Scientist: An aspartate sits among the hydrophobic residues of this site on our target, a KxDL domain-containing protein from Mesangiospermae. Facing it is an 88-residue helical minibinder.

The target sequence is: MEQQPEMELIRAASEELSLQFKTLINTDQVDNINELQHLILGRLQDSNAILSHFNDYSQQCFAEVSGDLSHNTRLLRSMKLDLDYIFQKLSTVSLRIRVPDDSVCTLYKRLDEFNTILGLVLDLIHNKGMLN

The starting binder is: SLLQQLLRLLIVVLDNADDDDDDEDAKRRRKAAVRAGEETVSRIMNNPDVSPATKQIAKTILTLMYMLAPDDDDDPDEVLAKIAAALS

The predicted pose of the binder on its target:
Amino acid sequence: MEQQPEMELIRAASEELSLQFKTLINTDQVDNINELQHLILGRLQDSNAILSHFNDYSQQCFAEVSGDLSHNTRLLRSMKLDLDYIFQKLSTVSLRIRVPDDSVCTLYKRLDEFNTILGLVLDLIHNKGMLN
Amino acid sequence: SLLQQLLRLLIVVLDNADDDDDDEDAKRRRKAAVRAGEETVSRIMNNPDVSPATKQIAKTILTLMYMLAPDDDDDPDEVLAKIAAALS
């Protein structure tokens, strides 16, 4: 006849365990987590707005710099083509030189140095800047 | 840029140096290009923001234009004086 008192002890222990579980998951902790989630979401929204503005500003700056770089690169390339043509013509033109030949040599050397530097600059721009 | 304008003027001189010696239009084009070159170099030399290396290249181009565009009426001593001034 003691089975019923034993069953009541098992039910009471089960109810106590259930109550202890409810105490571990207390409503103040859930409310605190919800408040922290709202603060974190607000910070993430603020951070996203700042990042979006930074991205827009960065895109505008890049477009301006890219436009200037493209213009300057086209100018340098056009100057290189003009110099290459000049050297081709100089090699084929019969010149009547009214000055000593060492003066002519000095001038060709200066112009060749400029042509070489311009070629190196264009090669550097092509190899480093892949954004043409 | 003023330097590329100067290169283009040298090209005009070179393109007209292959013409017949009796082509008065070619002589006139060379002479006009040299005078435009003198004006362009003067603008470059008078600009304090232009580097000395760029000024030297501009003078070199003008000197080549003088050598390539001799006028039958030019005094050889005057041509040498222009070249000497450009090289200094």

Colleague: That aspartate is the target's D82. Every structure and binding effect here is computed, not measured. Each variant is compared with the reference, the best binder so far.

Scientist: Binder I11, in helix 1, rests against target D82, Y85 and I86. Does I11L improve affinity?

Colleague: No, predicted affinity drops. Leucine touches the same residues, but binder D15 stops packing against Y85. Isoleucine's branching probably fits this surface better.

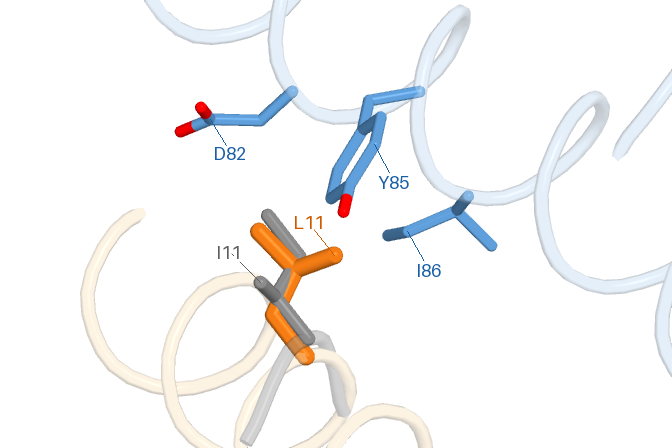
I11L beside target D82, Y85 and I86, with the old side chain gray, the new one orange and target residues blue. In every panel, a dashed line is a polar contact in that particular model; the text follows the consensus of the predictions, so the two can differ.

Scientist: Binder I83, in helix 4, touches target V99. Up, down, or flat: binding after I83Y?

Colleague: Flat, as modelled, so the reference stays. Tyrosine still meets V99, though binder T60 loses its packing with target R110. There seems to be room for a ring here, but no reward.

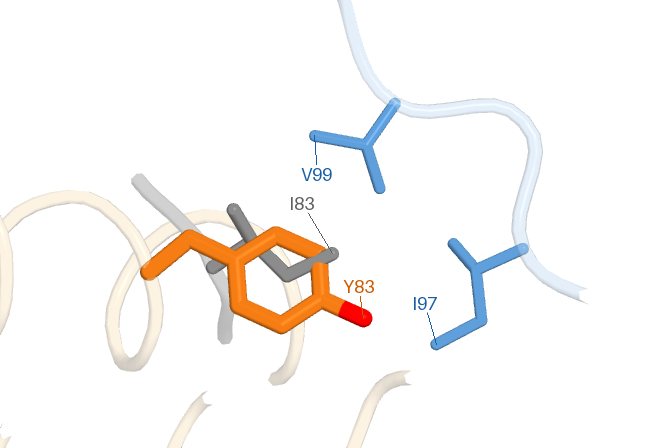
I83Y with target I97 and V99.

Scientist: Binder T63, in helix 3, lies against target L107. If I drop T63R from the panel, do I miss a better binder?

Colleague: No, drop it; predicted binding declines. Arginine keeps L107 and hydrogen-bonds to target S103, but binder T60 and L64 lose contact with target R110 and Y108, respectively. The long, charged side chain may unsettle the helix's fit.

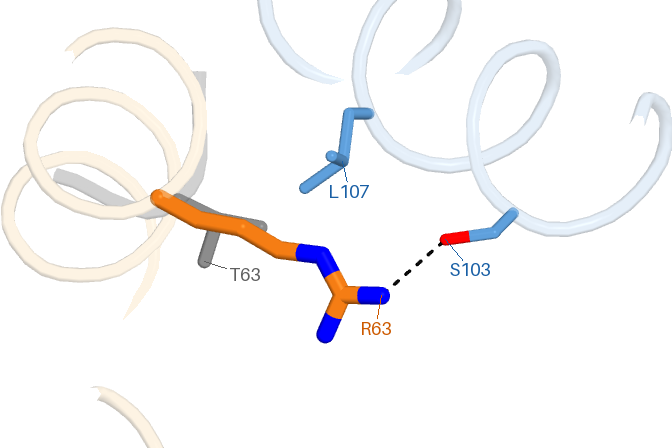
T63R with target S103 and L107.

Scientist: Binder T60, also in helix 3, sits against target L107 and R110. What is the expected effect of T60L?

Colleague: It is expected to diminish binding greatly. No reliable bound arrangement emerges, so there are no new contacts to interpret. The position may need threonine's small size, its hydroxyl, or both.

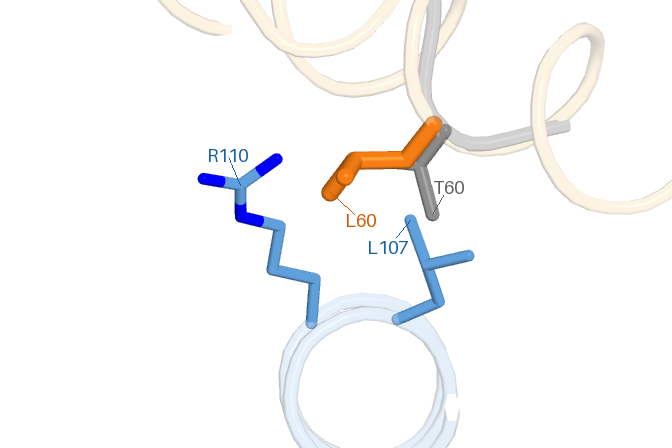
T60L laid onto the earlier design's pose, with target L107 and R110.

Scientist: Binder L7, in helix 1, contacts target M79 and I86. Does L7Y cost us anything?

Colleague: Yes, much of the predicted binding is lost. Tyrosine additionally reaches target D82 and L83, but binder Q4 loses target L75 and binder L64 loses target Y108. A bulky ring with a polar tip may wedge the surfaces apart even while touching more residues itself.

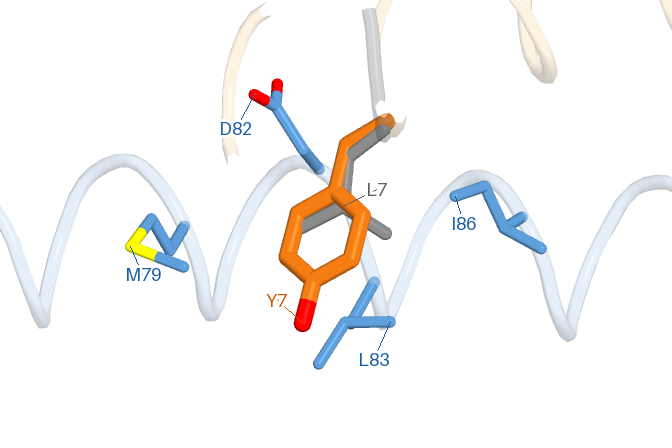
L7Y with target M79, D82, L83 and I86.

Scientist: Binder Q56, in helix 3, leans on target R110. Does Q56L leave binding intact?

Colleague: Yes, and it improves predicted binding, so Q56L joins the reference. The partner is still R110. Arginine has a hydrocarbon stem beneath its charged tip, and leucine plausibly suits that stem better than glutamine does.

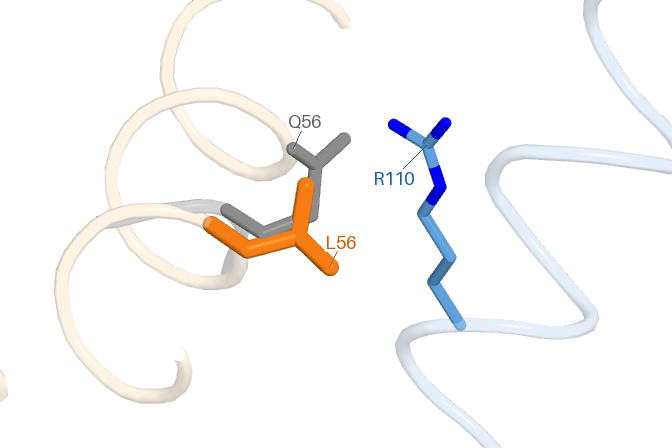
Q56L with target R110.

Scientist: Back to binder T60, against target L107 and R110. Does T60V improve affinity?

Colleague: No, predicted affinity drops sharply. Valine keeps L107 but loses R110. It is nearly threonine's size, with a methyl replacing the hydroxyl, which suggests that the hydroxyl matters and bulk alone isn't the problem.

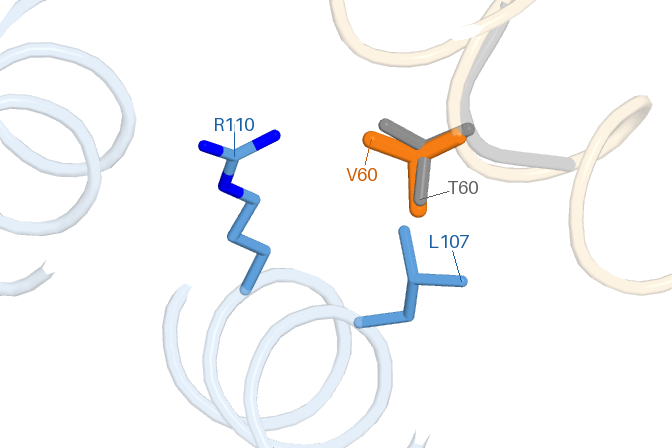
T60V with target L107 and R110, the old binder laid onto the new pose.

Scientist: Binder M45, in helix 2, has no lasting contact with the target. Is binding up, down, or flat after M45Q?

Colleague: Flat in the prediction, and the mutation isn't kept. Glutamine doesn't engage the target either, which likely explains the indifference.

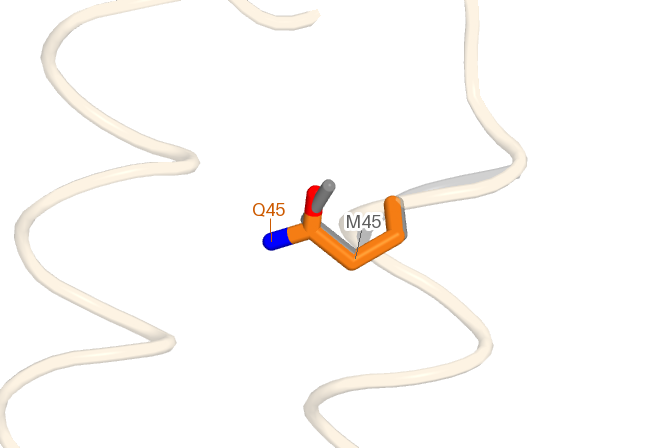
M45Q, the old binder laid onto the new pose, with no target residue near enough to draw.

Scientist: Binder Q4, in helix 1, touches target L75 and M79 and hydrogen-bonds to S78 and D82. Would skipping Q4K mean missing a better binder?

Colleague: No, it is predicted to bind about the same, so Q4 stays. Lysine keeps those partners and forms a salt bridge with D82, but binder R8 loses its hydrogen bond to S78 and its packing against D82. Gain and loss may cancel.

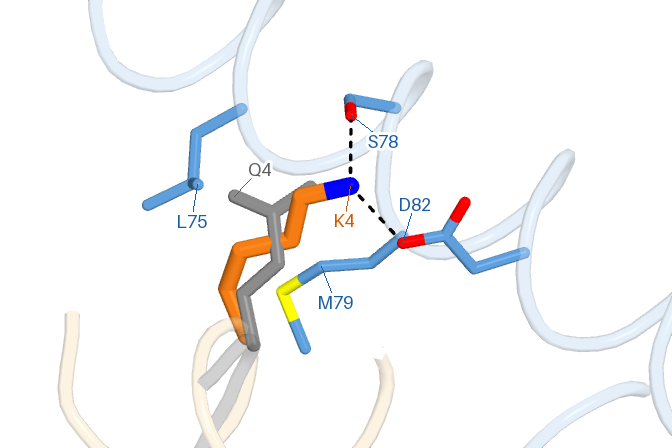
Q4K with target L75, S78, M79 and D82.

Scientist: What effect should I expect from T60W, again replacing the threonine that meets target L107 and R110?

Colleague: It is expected to diminish binding severely, and the binder can't be placed with confidence. Tryptophan is much larger and lacks the hydroxyl, consistent with a need for a small polar residue.

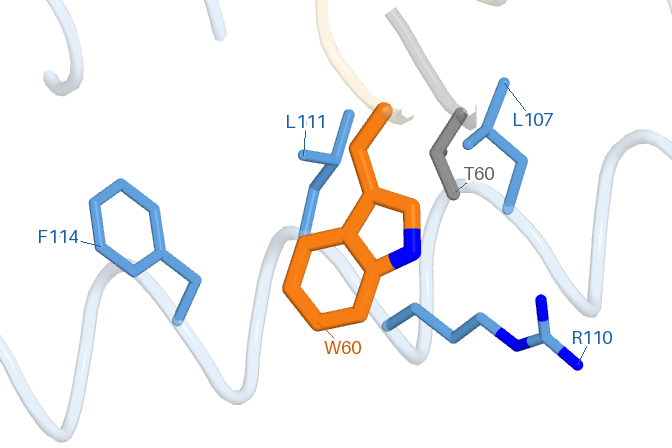
T60W with target L107, R110, L111 and F114.

Scientist: Binder L56 now rests on target R110. Does L56F cost any binding?

Colleague: Yes, the computed loss is large. Phenylalanine only grazes R110, although binder M67 gains contact with target V104. The rigid ring probably can't settle along the arginine as leucine does, so hydrophobicity alone seems insufficient.

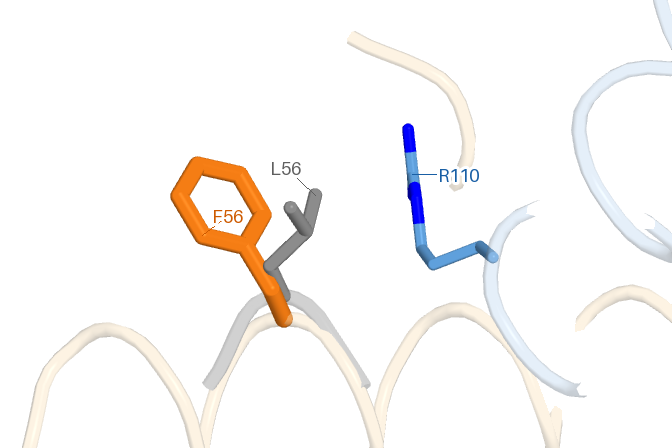
L56F with target R110.

Scientist: Binder Q4 still reaches target L75, S78, M79 and D82. Does Q4S leave binding intact?

Colleague: Yes, predicted binding is essentially untouched, and the reference stands. Serine retains only M79, and binder R8 no longer packs against D82. Glutamine's hydrogen bonds apparently add little overall, perhaps because water can replace them.

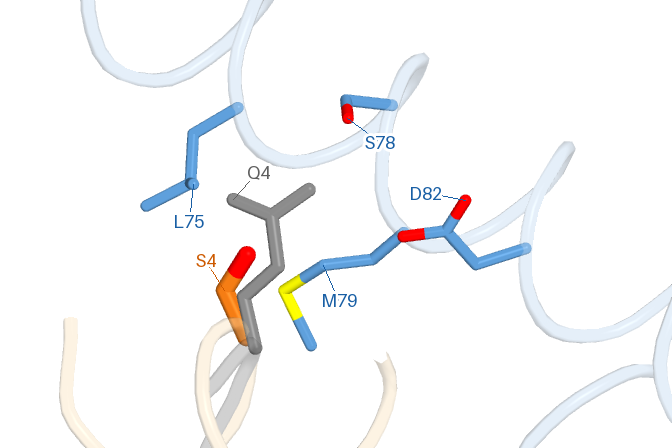
Q4S with target L75, S78, M79 and D82.

Scientist: Binder M67, in helix 3, contacts target V99 and L107. Does M67W raise affinity?

Colleague: No, modelled affinity falls steeply. Tryptophan keeps both and adds target I97, S103 and V104, but binder L64 loses target Y108. The large ring may displace neighbouring packing that flexible methionine accommodates.

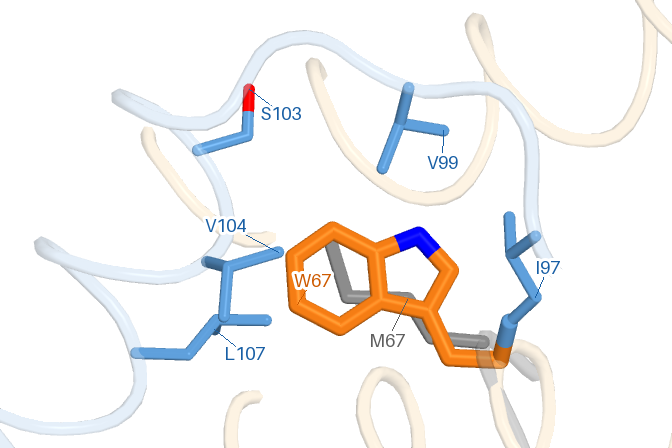
M67W with target I97, V99, S103, V104 and L107.

Scientist: Binder L68, in helix 3, only brushes target L90 and V93. Up, down, or flat after L68F?

Colleague: Up, by prediction, and L68F joins Q56L in the reference. Phenylalanine nestles against target L90, V93, S94 and L95, probably filling hydrophobic space that leucine leaves open. Binder D15 also gains a salt bridge to target K89, while target R96 gains packing from binder R30 and a backbone hydrogen bond with binder P70.

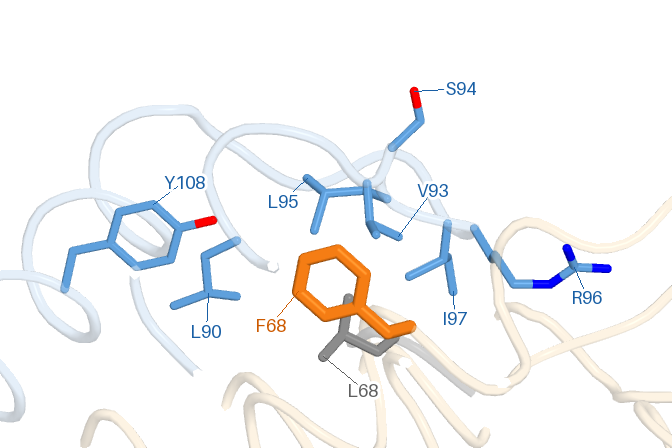
L68F with target L90, V93, S94, L95, R96, I97 and Y108.

Scientist: Binder A86, in helix 4, makes no persistent target contact. Would I overlook a better binder by dropping A86Q?

Colleague: No, drop it; computed binding declines. Glutamine doesn't engage the target either. Elsewhere, hydrogen bonds from binder T60 to target R110 and binder P70 to target R96 disappear, and packing around both arginines shifts. The effect looks indirect, and the contacts don't reveal its cause.

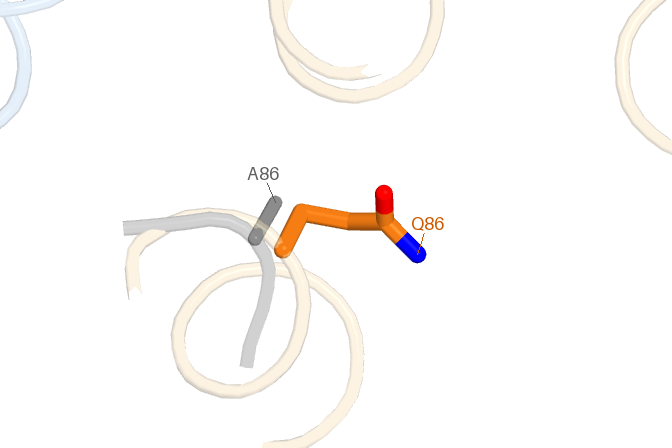
A86Q, with no target residue near enough to draw.

Scientist: Binder D72 lies in a loop, with no stable target partner. In short, what is D72E expected to do?

Colleague: It is expected to have no real effect on binding and isn't adopted. Glutamate keeps the charge and likewise finds no partner. Binder T60 loses its hydrogen bond to target R110 here too, so that bond alone may not explain threonine's importance.

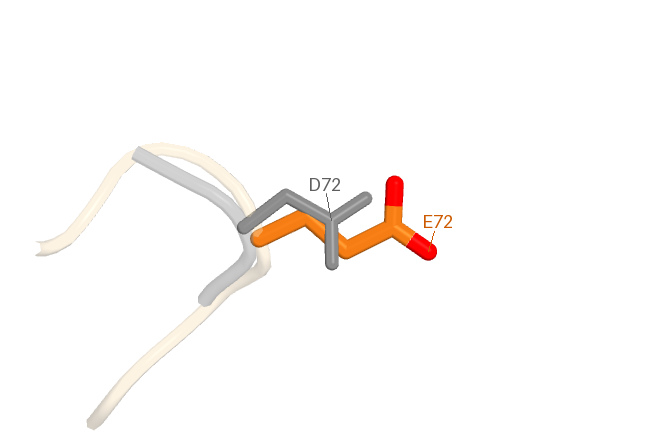
D72E, with no target residue within drawing range.

Scientist: Binder T63 touches target L107. Is there a cost to T63A?

Colleague: No cost; predicted binding holds, and the reference is unchanged. Alanine still reaches L107. Other contacts rearrange, with binder L80 trading target I97 for V99, for instance. Given the arginine variant, staying small seems to matter more here than having a hydroxyl.

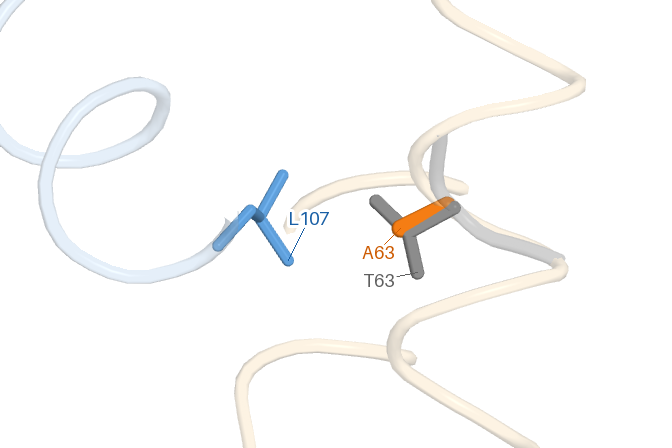
T63A with target L107, the old binder laid onto the new pose.

Scientist: In the reference, binder L80 in helix 4 lies against target I97. Does L80N leave binding intact?

Colleague: No, it badly impairs predicted binding. Asparagine has no steady hold on the target. Binder F68 picks up I97, but binder R30 loses target R96 and binder L64 loses target Y108. Leucine likely supplies hydrophobic support for the target's loop that a polar amide can't.

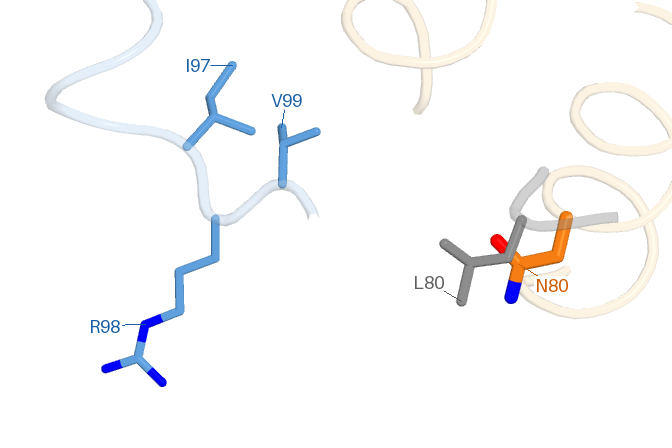
L80N with target I97, R98 and V99.

Scientist: Binder L14, in helix 1, meets target I86, K89 and L90. Does L14Y improve affinity?

Colleague: No, predicted affinity drops a long way. Tyrosine has the same partners, and binder I57 even gains target R110, so the contacts don't explain it. The ring or its hydroxyl may be hard to accommodate in this largely nonpolar spot.

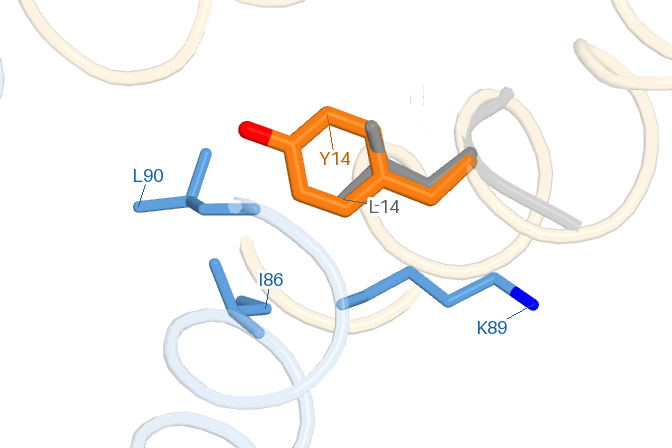
L14Y with target I86, K89 and L90.

Scientist: Which design is best overall?

Colleague: The one carrying Q56L+L68F. It is predicted to bind far better than the start, and its interface is modelled with confidence.

Its sequence is: SLLQQLLRLLIVVLDNADDDDDDEDAKRRRKAAVRAGEETVSRIMNNPDVSPATKLIAKTILTLMYMFAPDDDDDPDEVLAKIAAALS

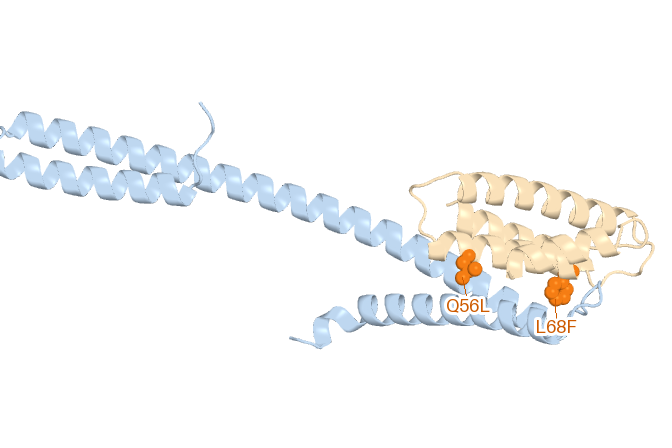
The whole final complex, with the target pale blue, the binder pale orange and the Q56L+L68F side chains as orange spheres.

Scientist: So what does this target want from a binder?

Colleague: The predictions favor closely fitted aliphatic side chains along helix 1, with binder L7, I11 and L14 covering the target helix from M79 to L90. Beside them, binder R8 and D15 form salt bridges with target D82 and K89, though no variant tests those residues directly.

On helix 3, they favor leucine at 56 against target R110, threonine at 60 against target L107 and R110, a small residue at 63 and flexible methionine at 67. Phenylalanine at binder position 68 fits against target L90 and the adjoining loop, while binder L80 gives target I97 a hydrophobic partner. Binder L64's contact with target Y108 looks worth preserving, since several variants with weaker predicted binding lose it.

Binder positions 4, 45, 72 and 83 tolerate the mutations tried, without gain. The predictions argue against aromatic rings at binder positions 7, 14, 56 and 67, replacing T60, and putting leucine at 11, arginine at 63, asparagine at 80 or glutamine at 86. They favor extra bulk where a side chain falls just short of a hydrophobic patch, and mostly penalize it where the surfaces already meet.